Substitutions in a minibinder against Rhodoluna 3-hydroxyacyl-CoA dehydrogenase

A leucine at the very end of the target chain marked the binding site on 3-hydroxyacyl-CoA dehydrogenase from Rhodoluna. It lay beside a sheet surface that mixed hydrophobic side chains with polar and charged ones. All structures and binding effects described here were computed, and none was measured.

Target sequence: MGKSGGIMSSKEENKESDNQARQQKPKKQRIKNLVQAEDYFGPQYNKTSELPNPEASLQLLATGVVEVIAGTRQIDQLARLLSDEVYQRLSRRAIEARQLRDATGQKTRYQNFSIRNMMNTSPRDGVIESVVLLNAQRRTRAVTIRLEGINNRWRATAVSVL

Starting minibinder, 77 residues: GTMEMDYELEFDEDTKTYNATLEVTFTDEDGTTVFREDKTLSDEKDLAKFILKIIRIDPLEGAENLTLEEFKAYYNQ

Predicted starting complex, target first:
């Protein structure tokens, strides 16, 4: 068995062209420019110094992701912190986990997940890789999160639950 | 063939250490092969390195069925 529902690391977006420094133009001109410069719609990556402390986002993501998979949290509560790619993969994982619970007769159980430890590294400017250890009743779980600064917000571009 | 990864992590309050177990099972028509690694880790940085090493191979996607040889190549990088 390969692990199902894994979250692939997001692809790095290339830099935008010089067209981003844009003039004040009529609506028709701006629409035309946007179509001709597809990179204009691409994500804007941030340096770490441009963003707030990520700790609250990491704490919410770590507990929230395990709760979504367990069926006790709606994924949309996390959507602002997720890249589109992670959102889609987590949604699939949550559906698969629900199907497994149904097939094995297990019911959704509310669990209190608490953070035991959070270990962060920054492999490059604007990127944080975090390993968060959670207490889940009688066991320790690990959640890994890759945050990237995208469009002036921290967004999870990869998440794994162990 | 199929590849299944199982990971367990327990914290021992008495020793203040983490007992981490990775077990990867490869199954084909000819049988089953198991790769297993057990670690007892007290340094949080070493634990984080071990965990990151595992997820590099099989993130939440779980999309790959590696052979034993392919797995070892990734794991030993």

In the starting model, the binder's first helix lay across target Met119, Val131, Leu133, Thr144, Ser160 and the terminal Leu162. Its first two strands reached target Arg116, Leu133, Thr140 and Leu162. Each candidate carried one substitution in the binder and was compared with the baseline, the best design up to that point.

With p.Pro59Thr, the binder was predicted to hold the target more firmly. Neither proline nor threonine at this position in the first helix made a steady target contact, but the pose shifted and binder Glu61 lost its salt bridge to target Arg89. The contacts did not explain the gain, although replacing proline may have relaxed the local backbone. The substitution was carried forward.

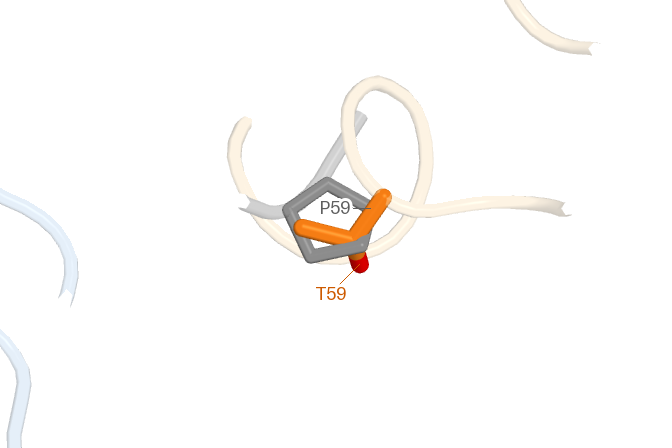
The site of p.Pro59Thr, with the old binder laid onto the new pose, the old side chain gray and the new one orange; target residues, blue in other close-ups, were too distant to draw. In every panel, a dashed line is a polar contact in that particular model; only those that persist from model to model count as bonds in the text.

With p.Lys45Leu in place, predicted binding was weaker than for the baseline. Lys45, in the first helix, had only grazed target Met119, and the leucine variant could not be placed reliably on the target. So marginal a contact offered little explanation, though a largely exposed position may have suited a charged side chain better. Lysine was retained.

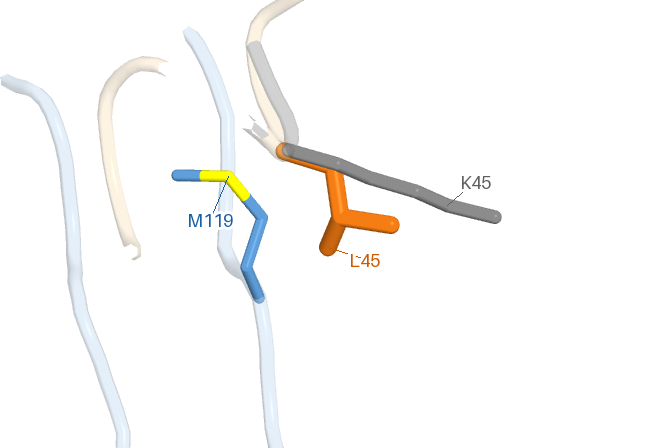
The p.Lys45Leu variant laid onto the earlier design's pose, with target Met119.

The substitution p.Ile51Trp greatly weakened predicted affinity. Ile51 had rested against target Val131 and Leu162 from the middle of the first helix, whereas tryptophan yielded no dependable model of the complex. The large indole ring probably could not fit between helix and sheet, despite suiting the hydrophobic character of the site. The baseline was unchanged.

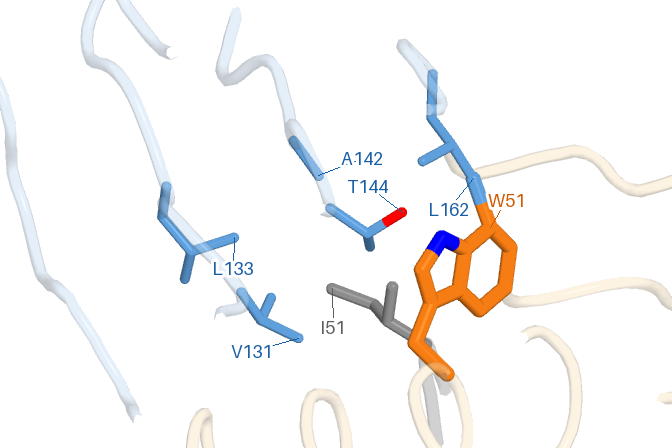
The site of p.Ile51Trp, with target Val131, Leu133, Ala142, Thr144 and Leu162.

For p.Leu9Tyr, binding was expected to decrease sharply relative to the baseline. Leu9, on the first strand, had lain against target Thr140, and the tyrosine variant's position on the target was uncertain. A longer, rigid aromatic side chain may have crowded this part of the interface. Leucine was kept.

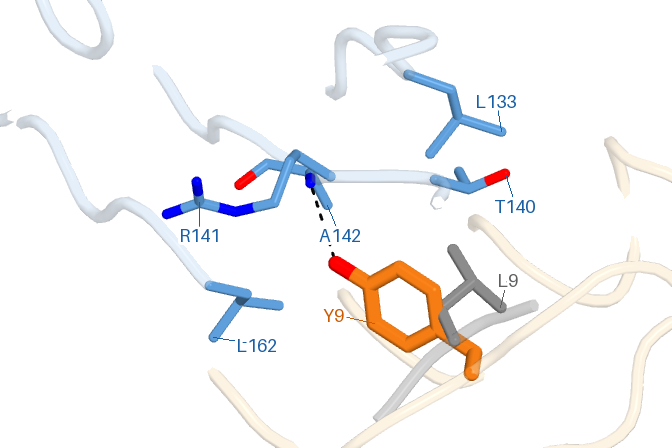
The site of p.Leu9Tyr, with target Leu133, Thr140, Arg141, Ala142 and Leu162.

With p.Tyr18Trp, the modelled binder held the target more firmly. On the second strand, tyrosine had contacted target Arg116 and Leu133 and hydrogen-bonded to the arginine. Tryptophan gave up that bond but kept the packing and extended it to target Thr140, suggesting that a broad ring was worth more here than a hydroxyl. The pose also shifted: binder Glu44 gained a salt bridge to target Arg116, binder Leu9 left target Thr140, and binder Ile55 moved from target Ser160 and Leu162 to Thr144. This candidate became the baseline.

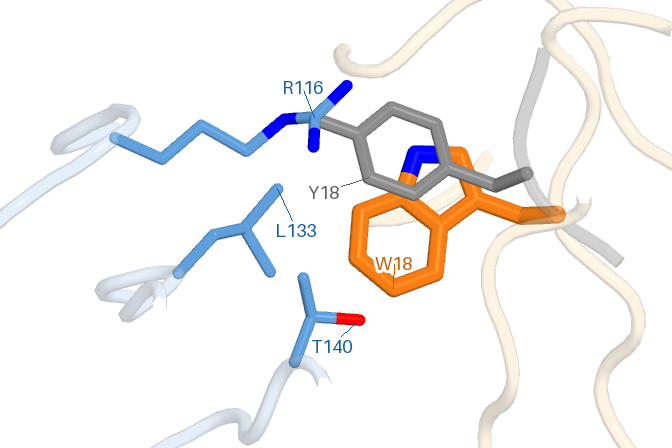
The site of p.Tyr18Trp, with target Arg116, Leu133 and Thr140.

With p.Leu9Arg in place, computed binding was far weaker than for the baseline. Binder Leu9 had by then settled against target Leu162, and arginine gave no trustworthy pose. Like tyrosine, it may have been too long for the space, and its positive charge may have been unwelcome near target Arg141. It was not carried forward.

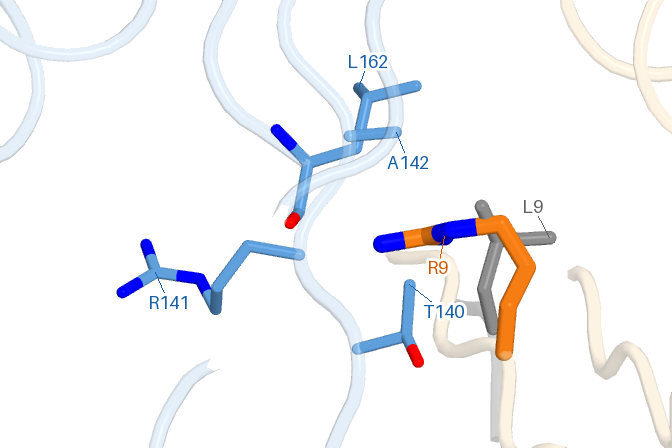
The site of p.Leu9Arg, with target Thr140, Arg141, Ala142 and Leu162.

The substitution p.Ile55Gly greatly improved predicted affinity. Ile55, in the first helix, had pressed on target Thr144, whereas glycine only brushed Thr144, Ser160 and Leu162. In the shifted pose, binder Leu9, Ile51 and Leu52 gained packing on target Leu133, Ala142 and Thr144, respectively. Binder Glu44 and Leu47 parted from target Leu133, and Glu44 lost its salt bridge to target Arg116. Glycine usually costs a helix stability, but removing a branched side chain here plausibly let the neighboring residues seat better on the sheet. The substitution joined the baseline.

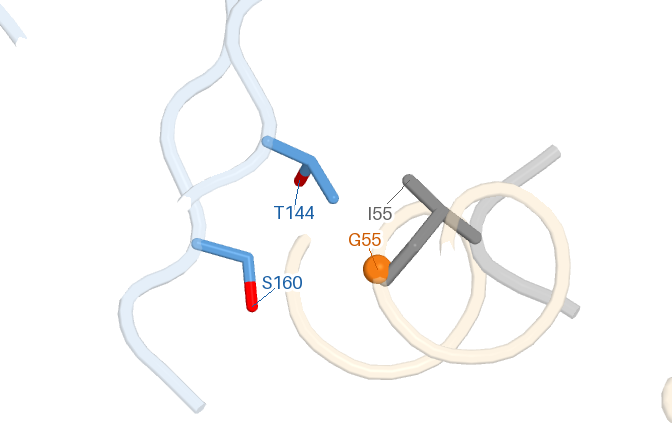
The site of p.Ile55Gly, with target Thr144 and Ser160.

For p.Ile51Val, binding was expected to stay level with the baseline. Valine, one carbon smaller, kept the contact with target Val131 but no longer reached Ala142. Binder Ala48 gained contact with target Val131, while binder Glu44 lost it with target Met119. The position seemed to tolerate trimming better than enlargement, although tryptophan had been tested in an earlier baseline. Isoleucine stayed.

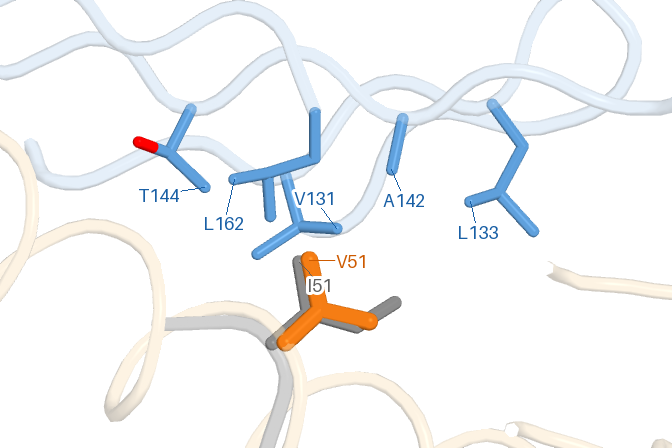
The site of p.Ile51Val, with target Val131, Leu133, Ala142, Thr144 and Leu162.

With p.Arg56Gln, the binder was predicted to hold the target about as firmly as before. The salt bridge from this helix position to target Glu129 became a hydrogen bond. Binder Glu44, Leu52 and Asp58 also lost packing on target Met119, Thr144 and Leu162, respectively. A neutral polar partner for the glutamate appeared sufficient, but the baseline kept arginine.

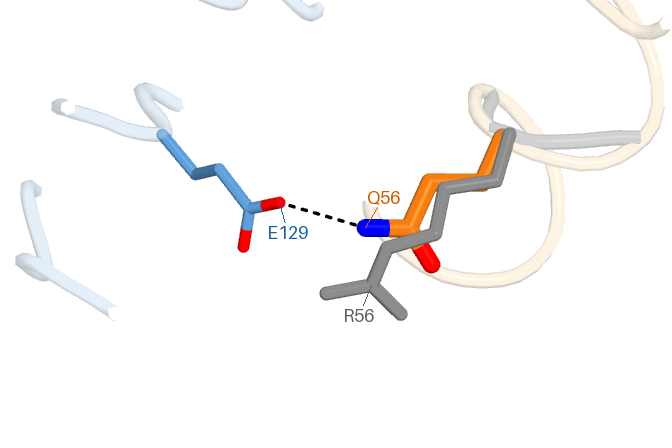
The site of p.Arg56Gln, with target Glu129.

With p.Leu9Glu in place, modelled binding was about the same as for the baseline. Packing on target Leu133 gave way to a hydrogen bond with Thr140. Binder Tyr7 and Ala48 gained contact with target Ala142 and Val131, while binder Phe11 and Trp18 lost contact with target Arg116 and Thr140, respectively. Glutamate may have been tolerated because it is shorter than tyrosine or arginine, though the pose had also changed since those candidates. Leucine remained.

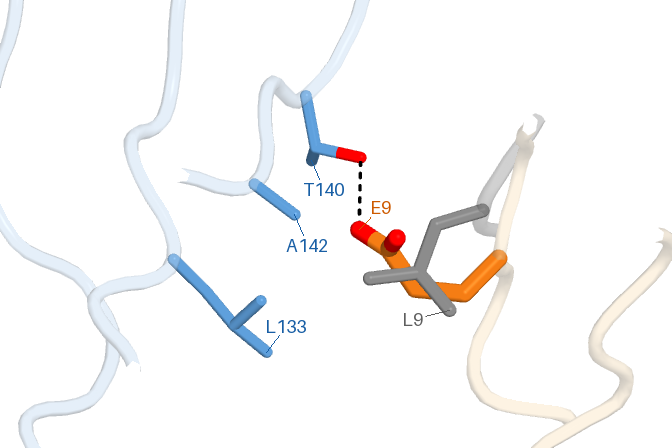
The site of p.Leu9Glu, with target Leu133, Thr140 and Ala142.

The substitution p.Tyr7Phe improved predicted affinity. Tyr7, on the first strand, had leaned on target Leu162 and made a backbone hydrogen bond with target Arg139, and phenylalanine kept only the packing. No new contact accounted for the gain, but a ring without a hydroxyl may have been easier to bury beside the terminal leucine. Phenylalanine was carried forward.

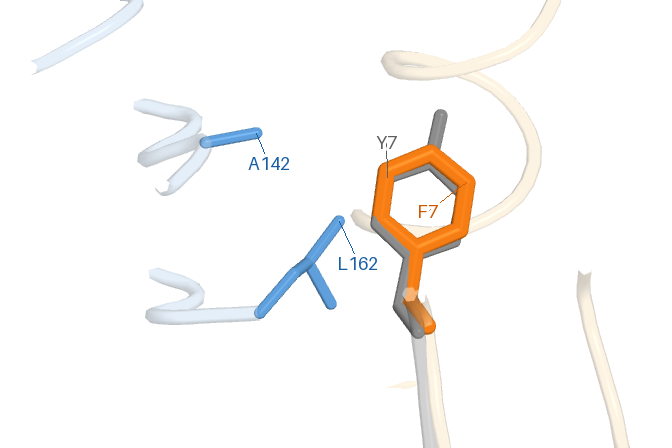
The site of p.Tyr7Phe, with target Ala142 and Leu162.

For p.Leu52Tyr, binding was expected to remain close to the baseline. Tyrosine at this helix position covered target Glu129, Val131 and Thr144, as leucine had, while binder Arg56 lost its salt bridge to Glu129. There seemed to be room for a ring but no net benefit from it, and leucine was retained.

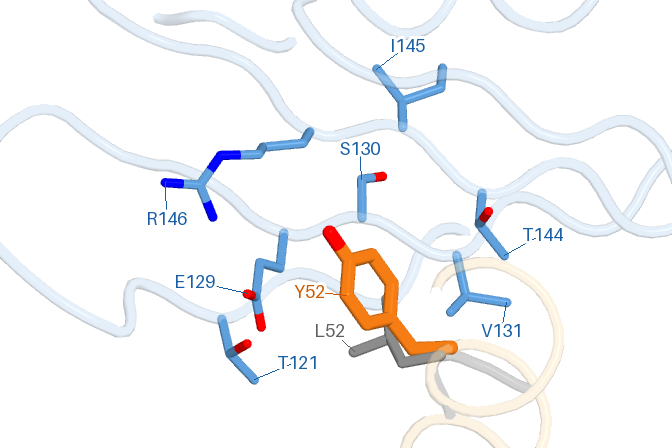
The site of p.Leu52Tyr, with target residues including Glu129, Val131 and Thr144.

With p.Arg56His, the modelled binder held the target about as firmly as the baseline did. Histidine lost arginine's salt bridge to target Glu129 and made no lasting contact in its place. Together with the glutamine result, this suggested that the charge pair contributed little overall. Histidine was not adopted.

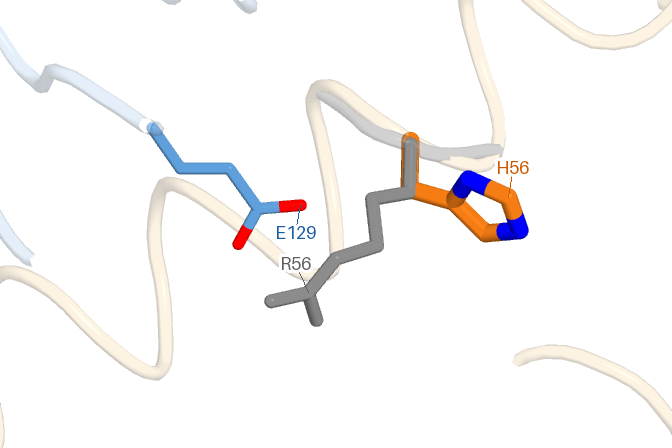
The site of p.Arg56His, with target Glu129.

With p.Glu61Pro in place, predicted binding was much the same as for the baseline. Glu61, in a binder loop, had sat near the likewise negative target Glu85. Proline removed that pairing and lightly touched target Arg89, while binder Asp58 lost contact with target Leu162. Any relief of repulsion was apparently small or offset, and glutamate stayed.

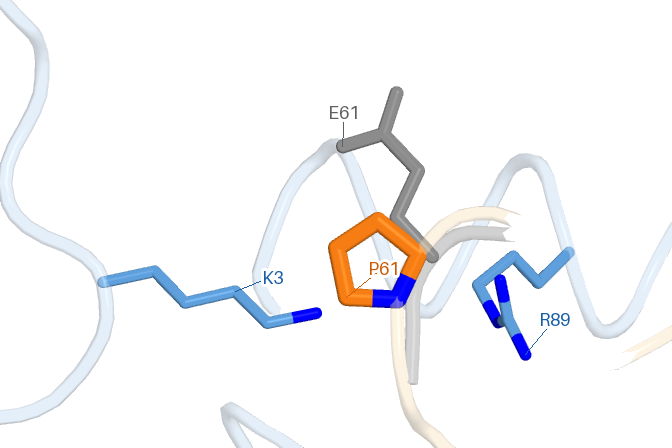
The site of p.Glu61Pro, with target Lys3 and Arg89.

The substitution p.Phe11Tyr left predicted affinity essentially as it was. Either ring lay against target Arg116 from the first strand, and the added hydroxyl found no partner on the target. The shared aromatic surface probably served equally in both, so the baseline kept phenylalanine.

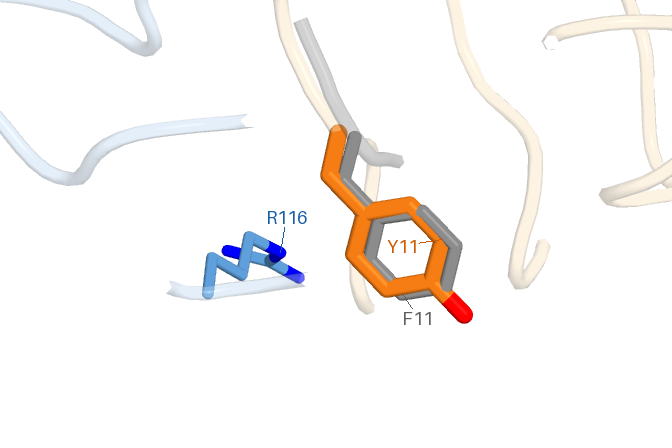
The site of p.Phe11Tyr, with target Arg116.

For p.Glu8Arg, binding was expected to stay level with the baseline. Glu8, on the first strand, had only skimmed target Arg139, and arginine made no consistent contact. Tolerance of a charge reversal suggested that this side chain lay outside the working interface. The substitution was set aside.

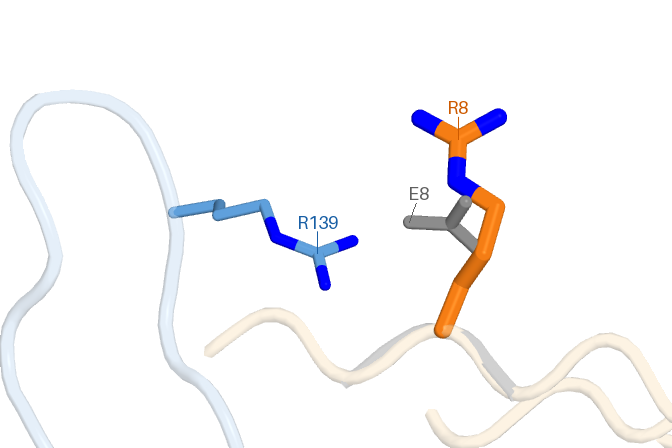
The site of p.Glu8Arg, with target Arg139.

With p.Glu44Tyr, the binder was predicted to hold the target about as firmly as before. Glu44, early in the first helix, had hydrogen-bonded to target Asn117 and rested on Met119. Tyrosine lay against target Asn117, Met119 and Leu133 and hydrogen-bonded to the backbone of Val131. Binder Leu9 and Lys45 gained packing on target Thr140 and Met119, but binder Leu52 and Asp58 lost it on target Thr144 and Leu162, respectively. Gains near one end of the helix may have been cancelled by losses toward the other. Glutamate was retained.

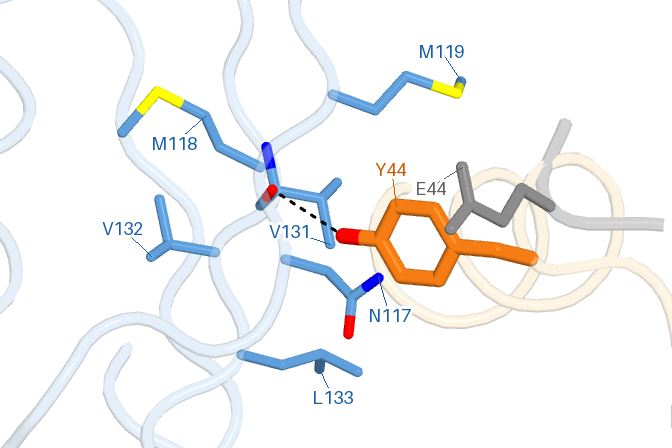
The site of p.Glu44Tyr, with target residues including Asn117, Met119, Val131 and Leu133.

The best design overall carried p.Tyr7Phe + p.Tyr18Trp + p.Ile55Gly + p.Pro59Thr. It ranked far above the starting design in predicted binding, and its interface was modelled with confidence.

Final sequence: GTMEMDFELEFDEDTKTWNATLEVTFTDEDGTTVFREDKTLSDEKDLAKFILKIGRIDTLEGAENLTLEEFKAYYNQ

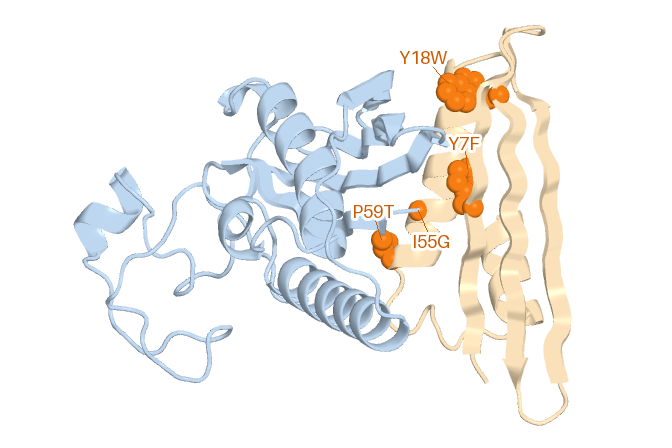
The whole final complex, with the target pale blue, the binder pale orange and the side chains that differed from the start as orange spheres.

Against this target, the predictions favored a closely seated helix flanked by aromatic strand residues. On the helix, binder Ala48, Ile51 and Leu52 supplied hydrophobic cover around target Val131, and glycine was strongly preferred to isoleucine at position 55. Binder Ile54 and Asp58 met target Leu162, with Asp58 also hydrogen-bonding to Ser160. Binder Thr59, initially without a steady contact, finally rested on target Ala158, Val159 and Ser160. On the strands, the predictions favored binder Phe7 against target Leu162 and binder Trp18 across target Arg116, Leu133 and Thr140, while either ring served at position 11.

Binder positions 8, 44, 52, 56 and 61 accepted the alternatives tested without predicted gain, suggesting that fit mattered more than charge pairing. The predictions favored medium-sized side chains at binder positions 9 (leucine or glutamate) and 51 (isoleucine or valine). They argued against tyrosine or arginine at 9, tryptophan at 51, leucine at 45 and proline at 59.